# Mutating a nanobody against a cupin domain protein

The surface this nanobody covers is mostly loops: one carrying proline, phenylalanine and aspartate, another running out of a short strand, and a nearby arginine and tyrosine. The target is a cupin domain protein from Alphaproteobacteria.

Target: MPFPKFFADLPELDAPFDPAAVTARAIAGPEALAVFFEIHQDTSIAPHSHGDQWGMVIDGELHLKLEGEPRIFHPGESYDIPAGTVHSAFIPAGTRLLDVFAEPDRYKVKRG

Starting nanobody: EVQLVESGGGLVQAGGSLRLSCVASGITLSGFFLAWYRQPPGNERDWVATIWGRDLTYADSVKGRFTVSRDNAKNTLYLQMNSLEPEDTATYYCWDSRYEIWGQGTLVTVSS

Every structure and binding effect here is computed, not measured. Numbering runs sequentially along each chain and follows no antibody scheme. Each mutant is compared with its parent, the best design up to that point.

## W52Y

The binder's W52, in CDR2, rests against target P16, F17, H48, R106 and Y107. With W52Y, predicted association is on par with the parent, which stays. Tyrosine keeps only Y107 but hydrogen-bonds to it, while binder F32 picks up target I45. These gains may offset the lost packing.

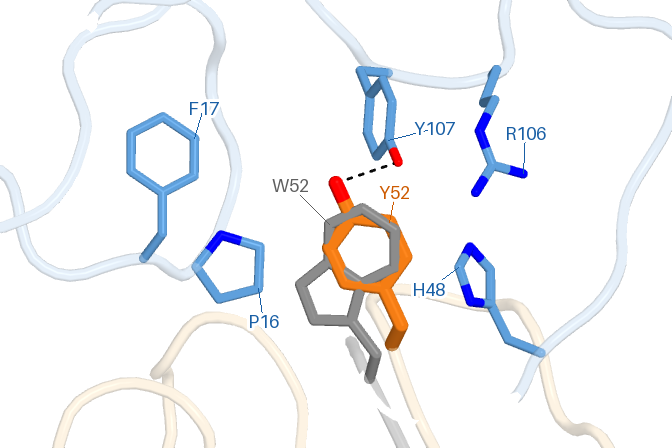
W52Y beside target P16, F17, H48, R106 and Y107, with the old side chain gray, the new one orange and target residues blue. Here and below, any dashes link polar atoms that lie close in one sampled model; the text counts only contacts that most of the models share.

## G31D, T50E and T57S

G31 in CDR1 grazes target P16. In CDR2, T50 hydrogen-bonds to the target's P47 backbone and T57 leans on H48. With all three mutations applied, binding is predicted to be reduced, so the parent remains. The mutant has no reliable pose, leaving the cause open, though glutamate may be too long for T50's close backbone contact.

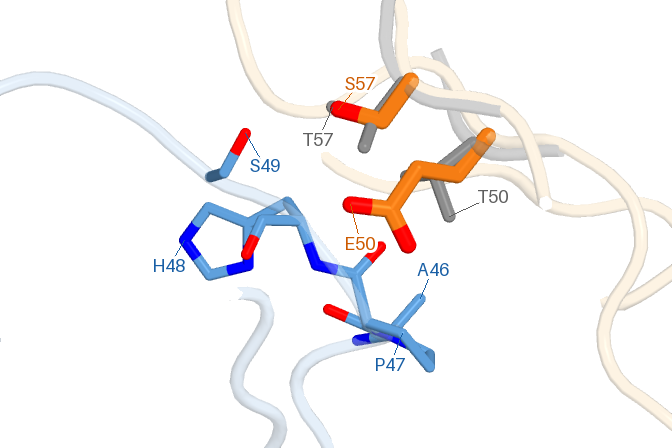
T50E and T57S laid onto the parent's pose, near target A46, P47, H48 and S49.

## E100Q

In CDR3, E100 lies against S44 on the target's strand. The binder is changed by E100Q, and a large enhancement in predicted binding follows. This becomes the parent.

Q100 packs against T43 and S44 and hydrogen-bonds to the S44 backbone. Glutamine keeps glutamate's reach but drops the charge and can donate hydrogen bonds, which probably suits an exposed strand edge near the acidic D42. Elsewhere, binder R54 forms salt bridges with target E103 and D105, and T57 bonds to target S49.

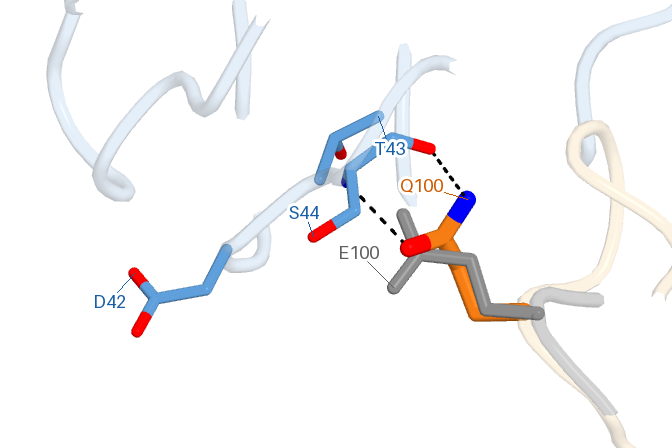
E100Q with the old binder laid onto the new pose, beside target D42, T43 and S44.

## F32I and F33I

In this parent's CDR1, F32 has no consistent target contact and F33 sits on target P16. The paired F32I and F33I mutations boost predicted affinity and are carried forward.

Both isoleucines touch P16, and I33 also reaches F17. Binder S97 and R98 now hydrogen-bond to the target backbone from A15 to F17, although R54 loses E103. Smaller hydrophobic side chains may let CDR3 settle against this loop, but neither mutation can be credited alone.

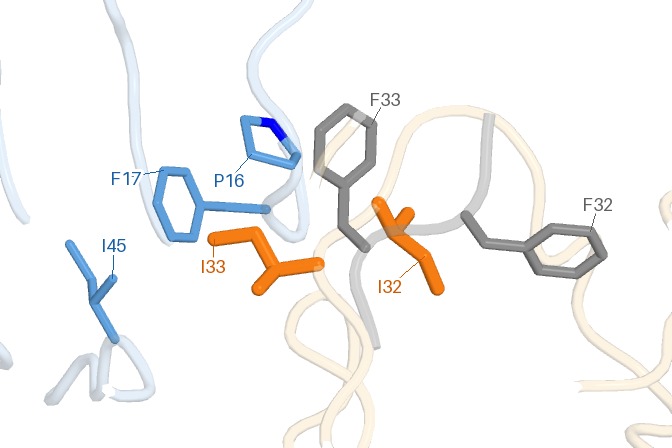
F32I and F33I beside target P16, F17 and I45.

## W52V, T57S and R98I

W52 covers target P16, H48, R106 and Y107, and T57 touches H48 and V86 and bonds to S49. R98, in CDR3, hydrogen-bonds to the backbone at A15, F17 and D18. The mutant's predicted grip is far looser than before, and it is dropped.

V52 only brushes P16 and R106, S57 loses V86, and I98 packs on F17 and D18 without the hydrogen bonds. All three side chains shrink, and any of these losses could matter.

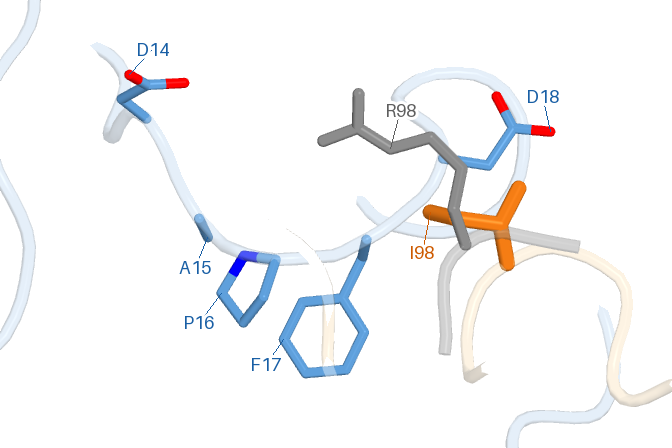
R98I beside the target loop from D14 to D18.

## I33M and R54F

I33 nestles against target P16 and F17, while R54 in CDR2 has no lasting partner. Computed against the parent, I33M with R54F is strongly negative for binding and is discarded. No dependable pose emerges, so contacts cannot explain the result.

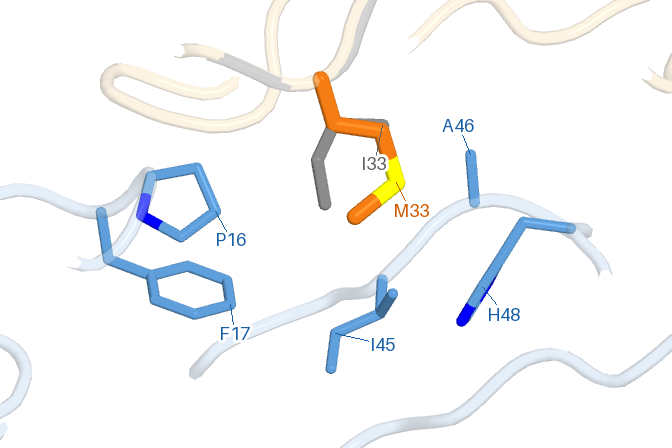
I33M laid onto the parent's pose, among target P16, F17, I45, A46 and H48.

## G31N, I33Q and W52F

G31 skims target P16, I33 touches P16 and F17, and W52 spans P16, H48, R106 and Y107. For the binder carrying G31N, I33Q and W52F, predicted association is favored over the parent, and all three are kept.

N31 hydrogen-bonds to the side chain and backbone of target D14. Q33 packs on A46 and bonds to its backbone and to H48, while F52 retains P16, R106 and Y107. R98 gains a salt bridge to D14, though Q100 loses a bond to the target's D42 backbone. The amides plausibly satisfy polar groups that glycine and isoleucine cannot, but their individual contributions are unresolved.

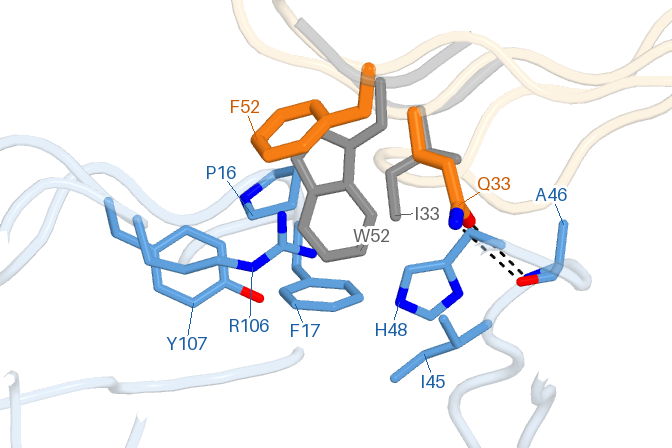
W52F and I33Q among target P16, F17, I45, A46, H48, R106 and Y107.

## Y99I

Y99 in CDR3 packs against target D18. With Y99I applied, predicted binding is sharply reduced, so tyrosine stays. I99 has no stable contact, and the bonds from N31 to the D14 backbone and from Q33 to H48 disappear. A new R54 salt bridge to D105 apparently cannot compensate. A flat ring may brace this loop better than a branched chain.

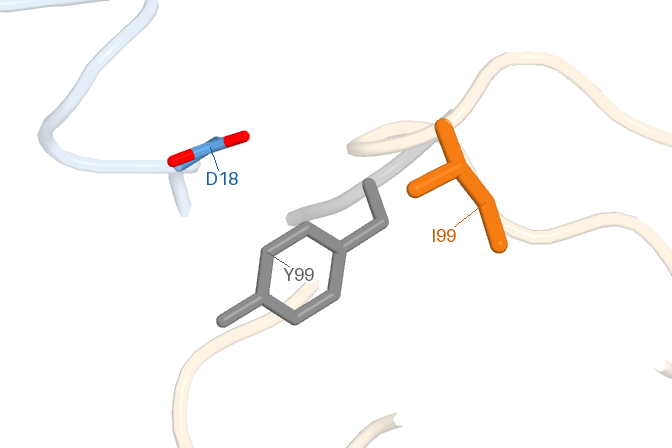
Y99I beside target D18.

## L29I

L29 in CDR1 makes no persistent contact with the target. Changing it to isoleucine has no net effect on predicted binding, and the parent is retained. I29 also stays clear, as might be expected of a conservative swap outside the interface.

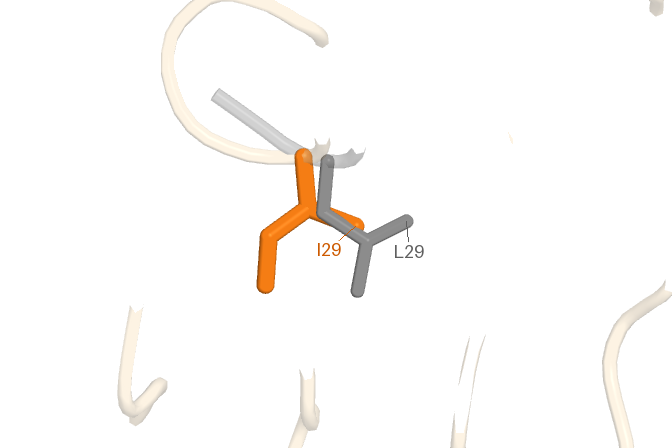
L29I, with no target residue close enough to draw.

## R98K and Y99F

R98 pairs with target D14 and bonds along the loop backbone, while Y99 rests on D18. Together, R98K and Y99F compromise predicted affinity and are not kept.

F99 still touches D18. K98 keeps its packing and its backbone-to-backbone bond with D18, but loses D14 and the bonds to A15 and F17. Lysine is the likelier cause, since its single amino group cannot bridge as many acceptors as arginine's broad guanidinium.

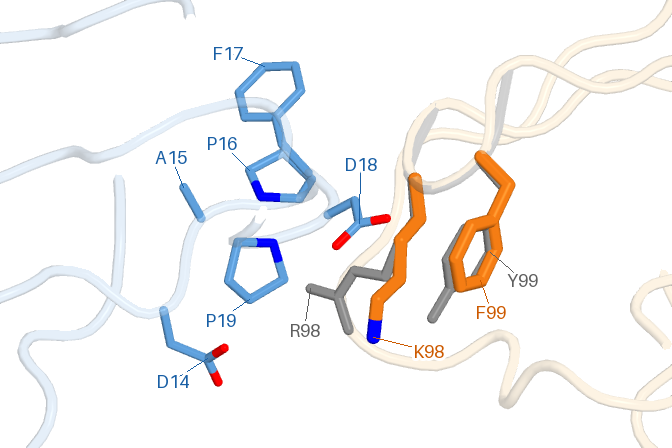
R98K and Y99F along the target loop from D14 to P19.

## G53N, S97G and Y99F

G53 in CDR2 has no regular target contact, S97 hydrogen-bonds to the target's P16 backbone, and Y99 meets D18. This mutant's predicted grip is no tighter or looser than before, so the parent stands.

N53 finds no partner, G97 gives up the bond, and F99 holds D18. Q33 loses H48 while Q100 regains the D42 backbone. The result suggests that the hydroxyls at 97 and 99 are dispensable, at least in this combination.

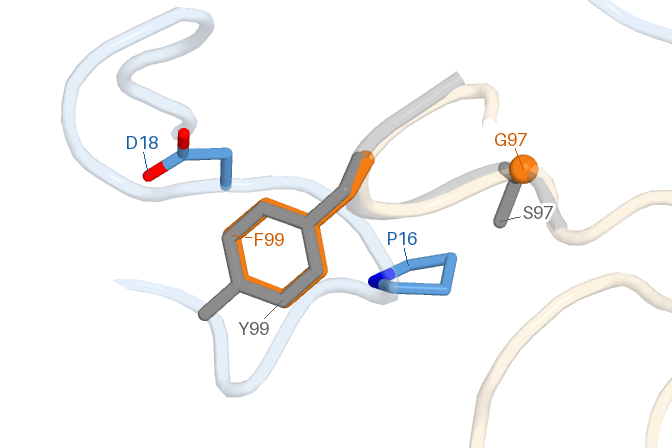
S97G and Y99F beside target P16 and D18.

## S97L and Q100M

S97 bonds to the target backbone at P16, and Q100 does so at S44. The computed outcome for S97L with Q100M is heavily negative for binding, and both are rejected.

L97 reaches F17 and I45, but M100 only skims the strand and its surroundings. N31 and R98 both lose their bonds to D14. Leucine may crowd the loop, and methionine lacks the amide that probably secures the strand.

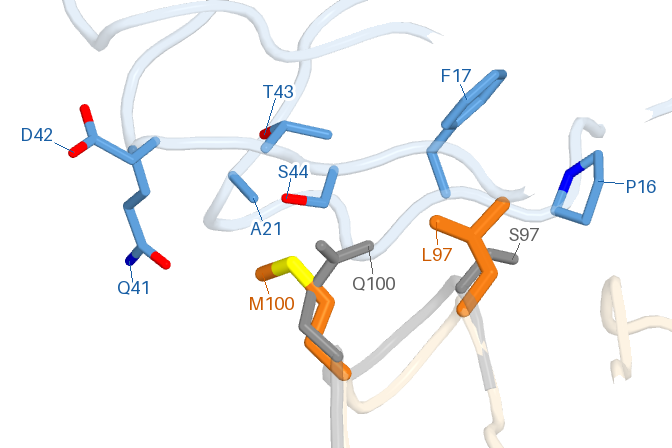
S97L and Q100M near target P16, F17, A21 and Q41 through S44.

## Y99Q

The parent's Y99 lies on target D18. For the binder carrying Y99Q, predicted association is strongly disfavored, and the parent is unchanged. Q99 makes no lasting contact, the R98 salt bridge and an N31 bond to D14 go, and Q100 loses its packing on S44. Since a polar chain fares like isoleucine, the ring itself seems to matter.

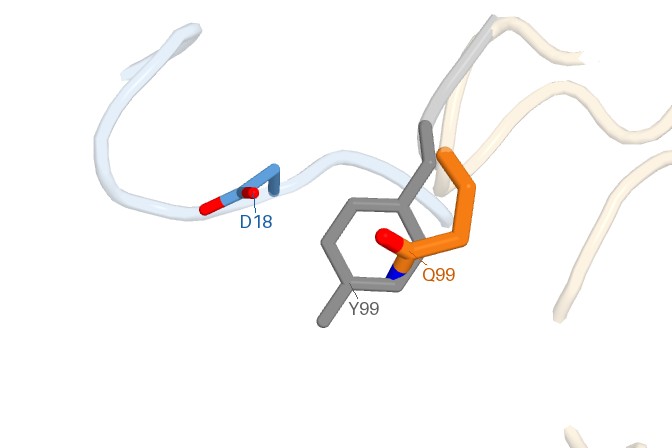
Y99Q beside target D18.

## I32P, A35L and T57I

In CDR1, I32 lightly touches target P16 and A35 lightly touches A46. T57 packs on H48 and V86 and bonds to the S49 backbone. With I32P, A35L and T57I applied, predicted binding is greatly reduced, and the mutant is set aside.

Without a trustworthy pose, the reason is uncertain. Proline could distort CDR1, leucine adds bulk, and isoleucine removes threonine's hydroxyl.

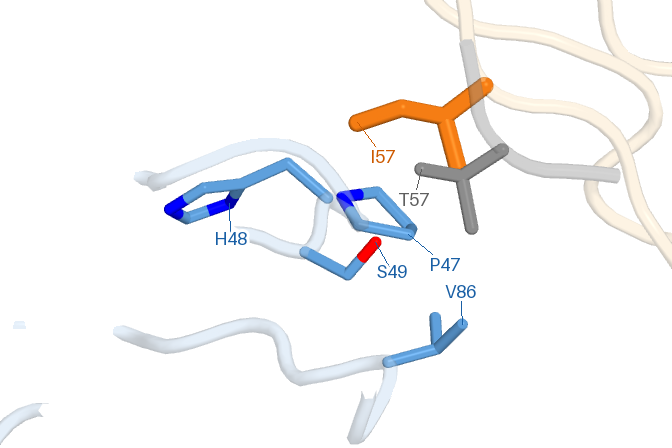
T57I near target P47, H48, S49 and V86.

## L56K, S97G and R98V

L56 in CDR2 has no steady partner, S97 bonds to the target's P16 backbone, and R98 engages the loop from D14 to D18. The three mutations bring a severe impairment in predicted binding and go no further.

K56 and G97 have no firm contacts, V98 merely packs on P16 and D18, and N31 lets go of D14. Because S97G is tolerated in an earlier combination, losing arginine is the leading suspect.

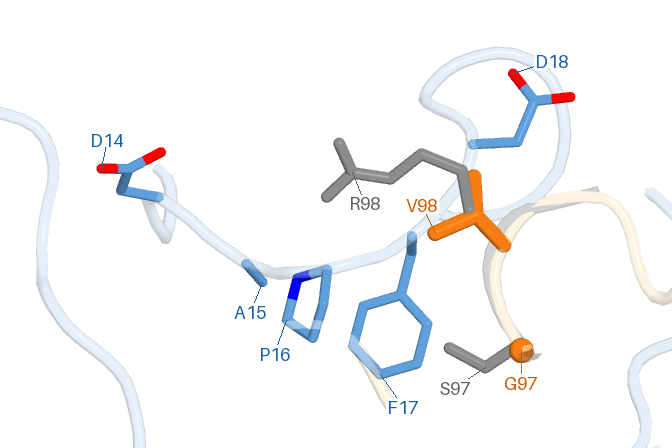
S97G and R98V beside the target loop from D14 to D18.

## Q100Y

Q100 packs on target T43 and S44 and bonds to the S44 backbone. The Q100Y mutation badly compromises predicted affinity, so glutamine stays.

Y100 still bonds to that backbone but loses T43. Q33 shifts from A46 toward S44 and I45, and N31 loses D14. The bond alone therefore seems insufficient, perhaps because a bulky ring displaces the rest of the binder.

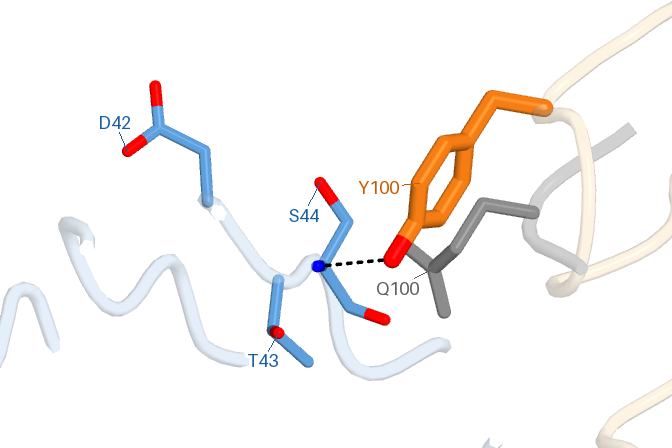
Q100Y beside target D42, T43 and S44.

## R98K and Q100N

R98 holds the target's D14 to D18 loop, and Q100 holds T43 and S44. With R98K and Q100N, the predicted grip is much looser than before, and the parent is kept.

K98 forms a salt bridge with D18 in place of D14, N100 hardly reaches S44, and N31 again loses D14. Charge and amide are both conserved, which suggests that length and geometry matter too.

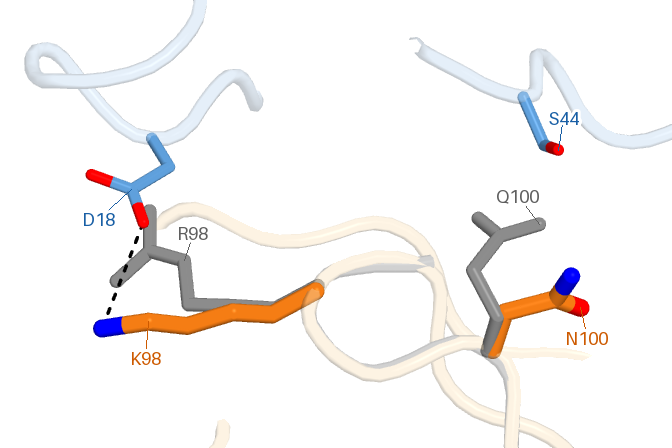
R98K and Q100N with the old binder laid onto the new pose, near target D18 and S44.

## The final design

The best design overall arises from the G31N, I33Q and W52F mutant. Relative to the start it carries G31N, F32I, F33Q, W52F and E100Q. Its predicted binding is far better, and its interface is modelled with confidence.

Final nanobody: EVQLVESGGGLVQAGGSLRLSCVASGITLSNIQLAWYRQPPGNERDWVATIFGRDLTYADSVKGRFTVSRDNAKNTLYLQMNSLEPEDTATYYCWDSRYQIWGQGTLVTVSS

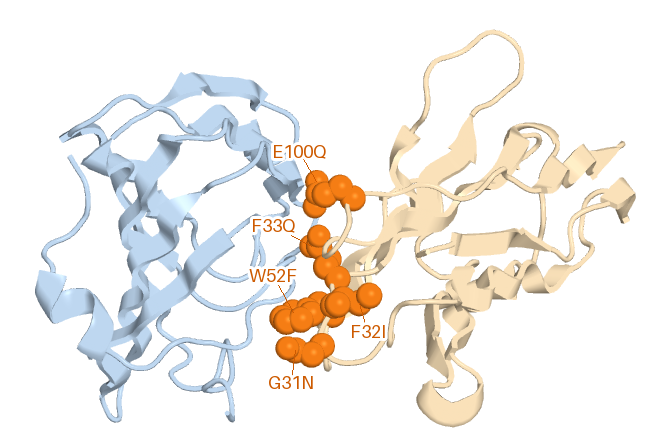
The final complex, with the target pale blue, the binder pale orange and side chains that differ from the start as orange spheres.

## What this target wants

The predictions favor a binder that holds both the target's D14 to D18 loop and its T43 to S49 stretch. On the loop, they favor arginine at binder position 98 for D14 and the backbone, supported by N31, and an aromatic ring at 99 against D18. Position 97 appears best kept small.

Along the strand, they favor glutamine at 100, neutral and long enough to reach T43 and S44. Q33, T50 and T57 supply hydrogen bonds from A46 to S49, and an aromatic at 52 covers P16, R106 and Y107. W47 on P47 and V86, W95 on S44 and A46, and the D55 salt bridge to R106 persist from the start but are untested.

The predictions argue against isoleucine or glutamine at 99 and against glutamate or tyrosine at 100. Every mutant replacing R98, T50 or T57 also fares worse, though always alongside other mutations. Several of the weakest lose their bonds to target D14 through mutations elsewhere, so a new local contact needs weighing against what it disturbs across the interface.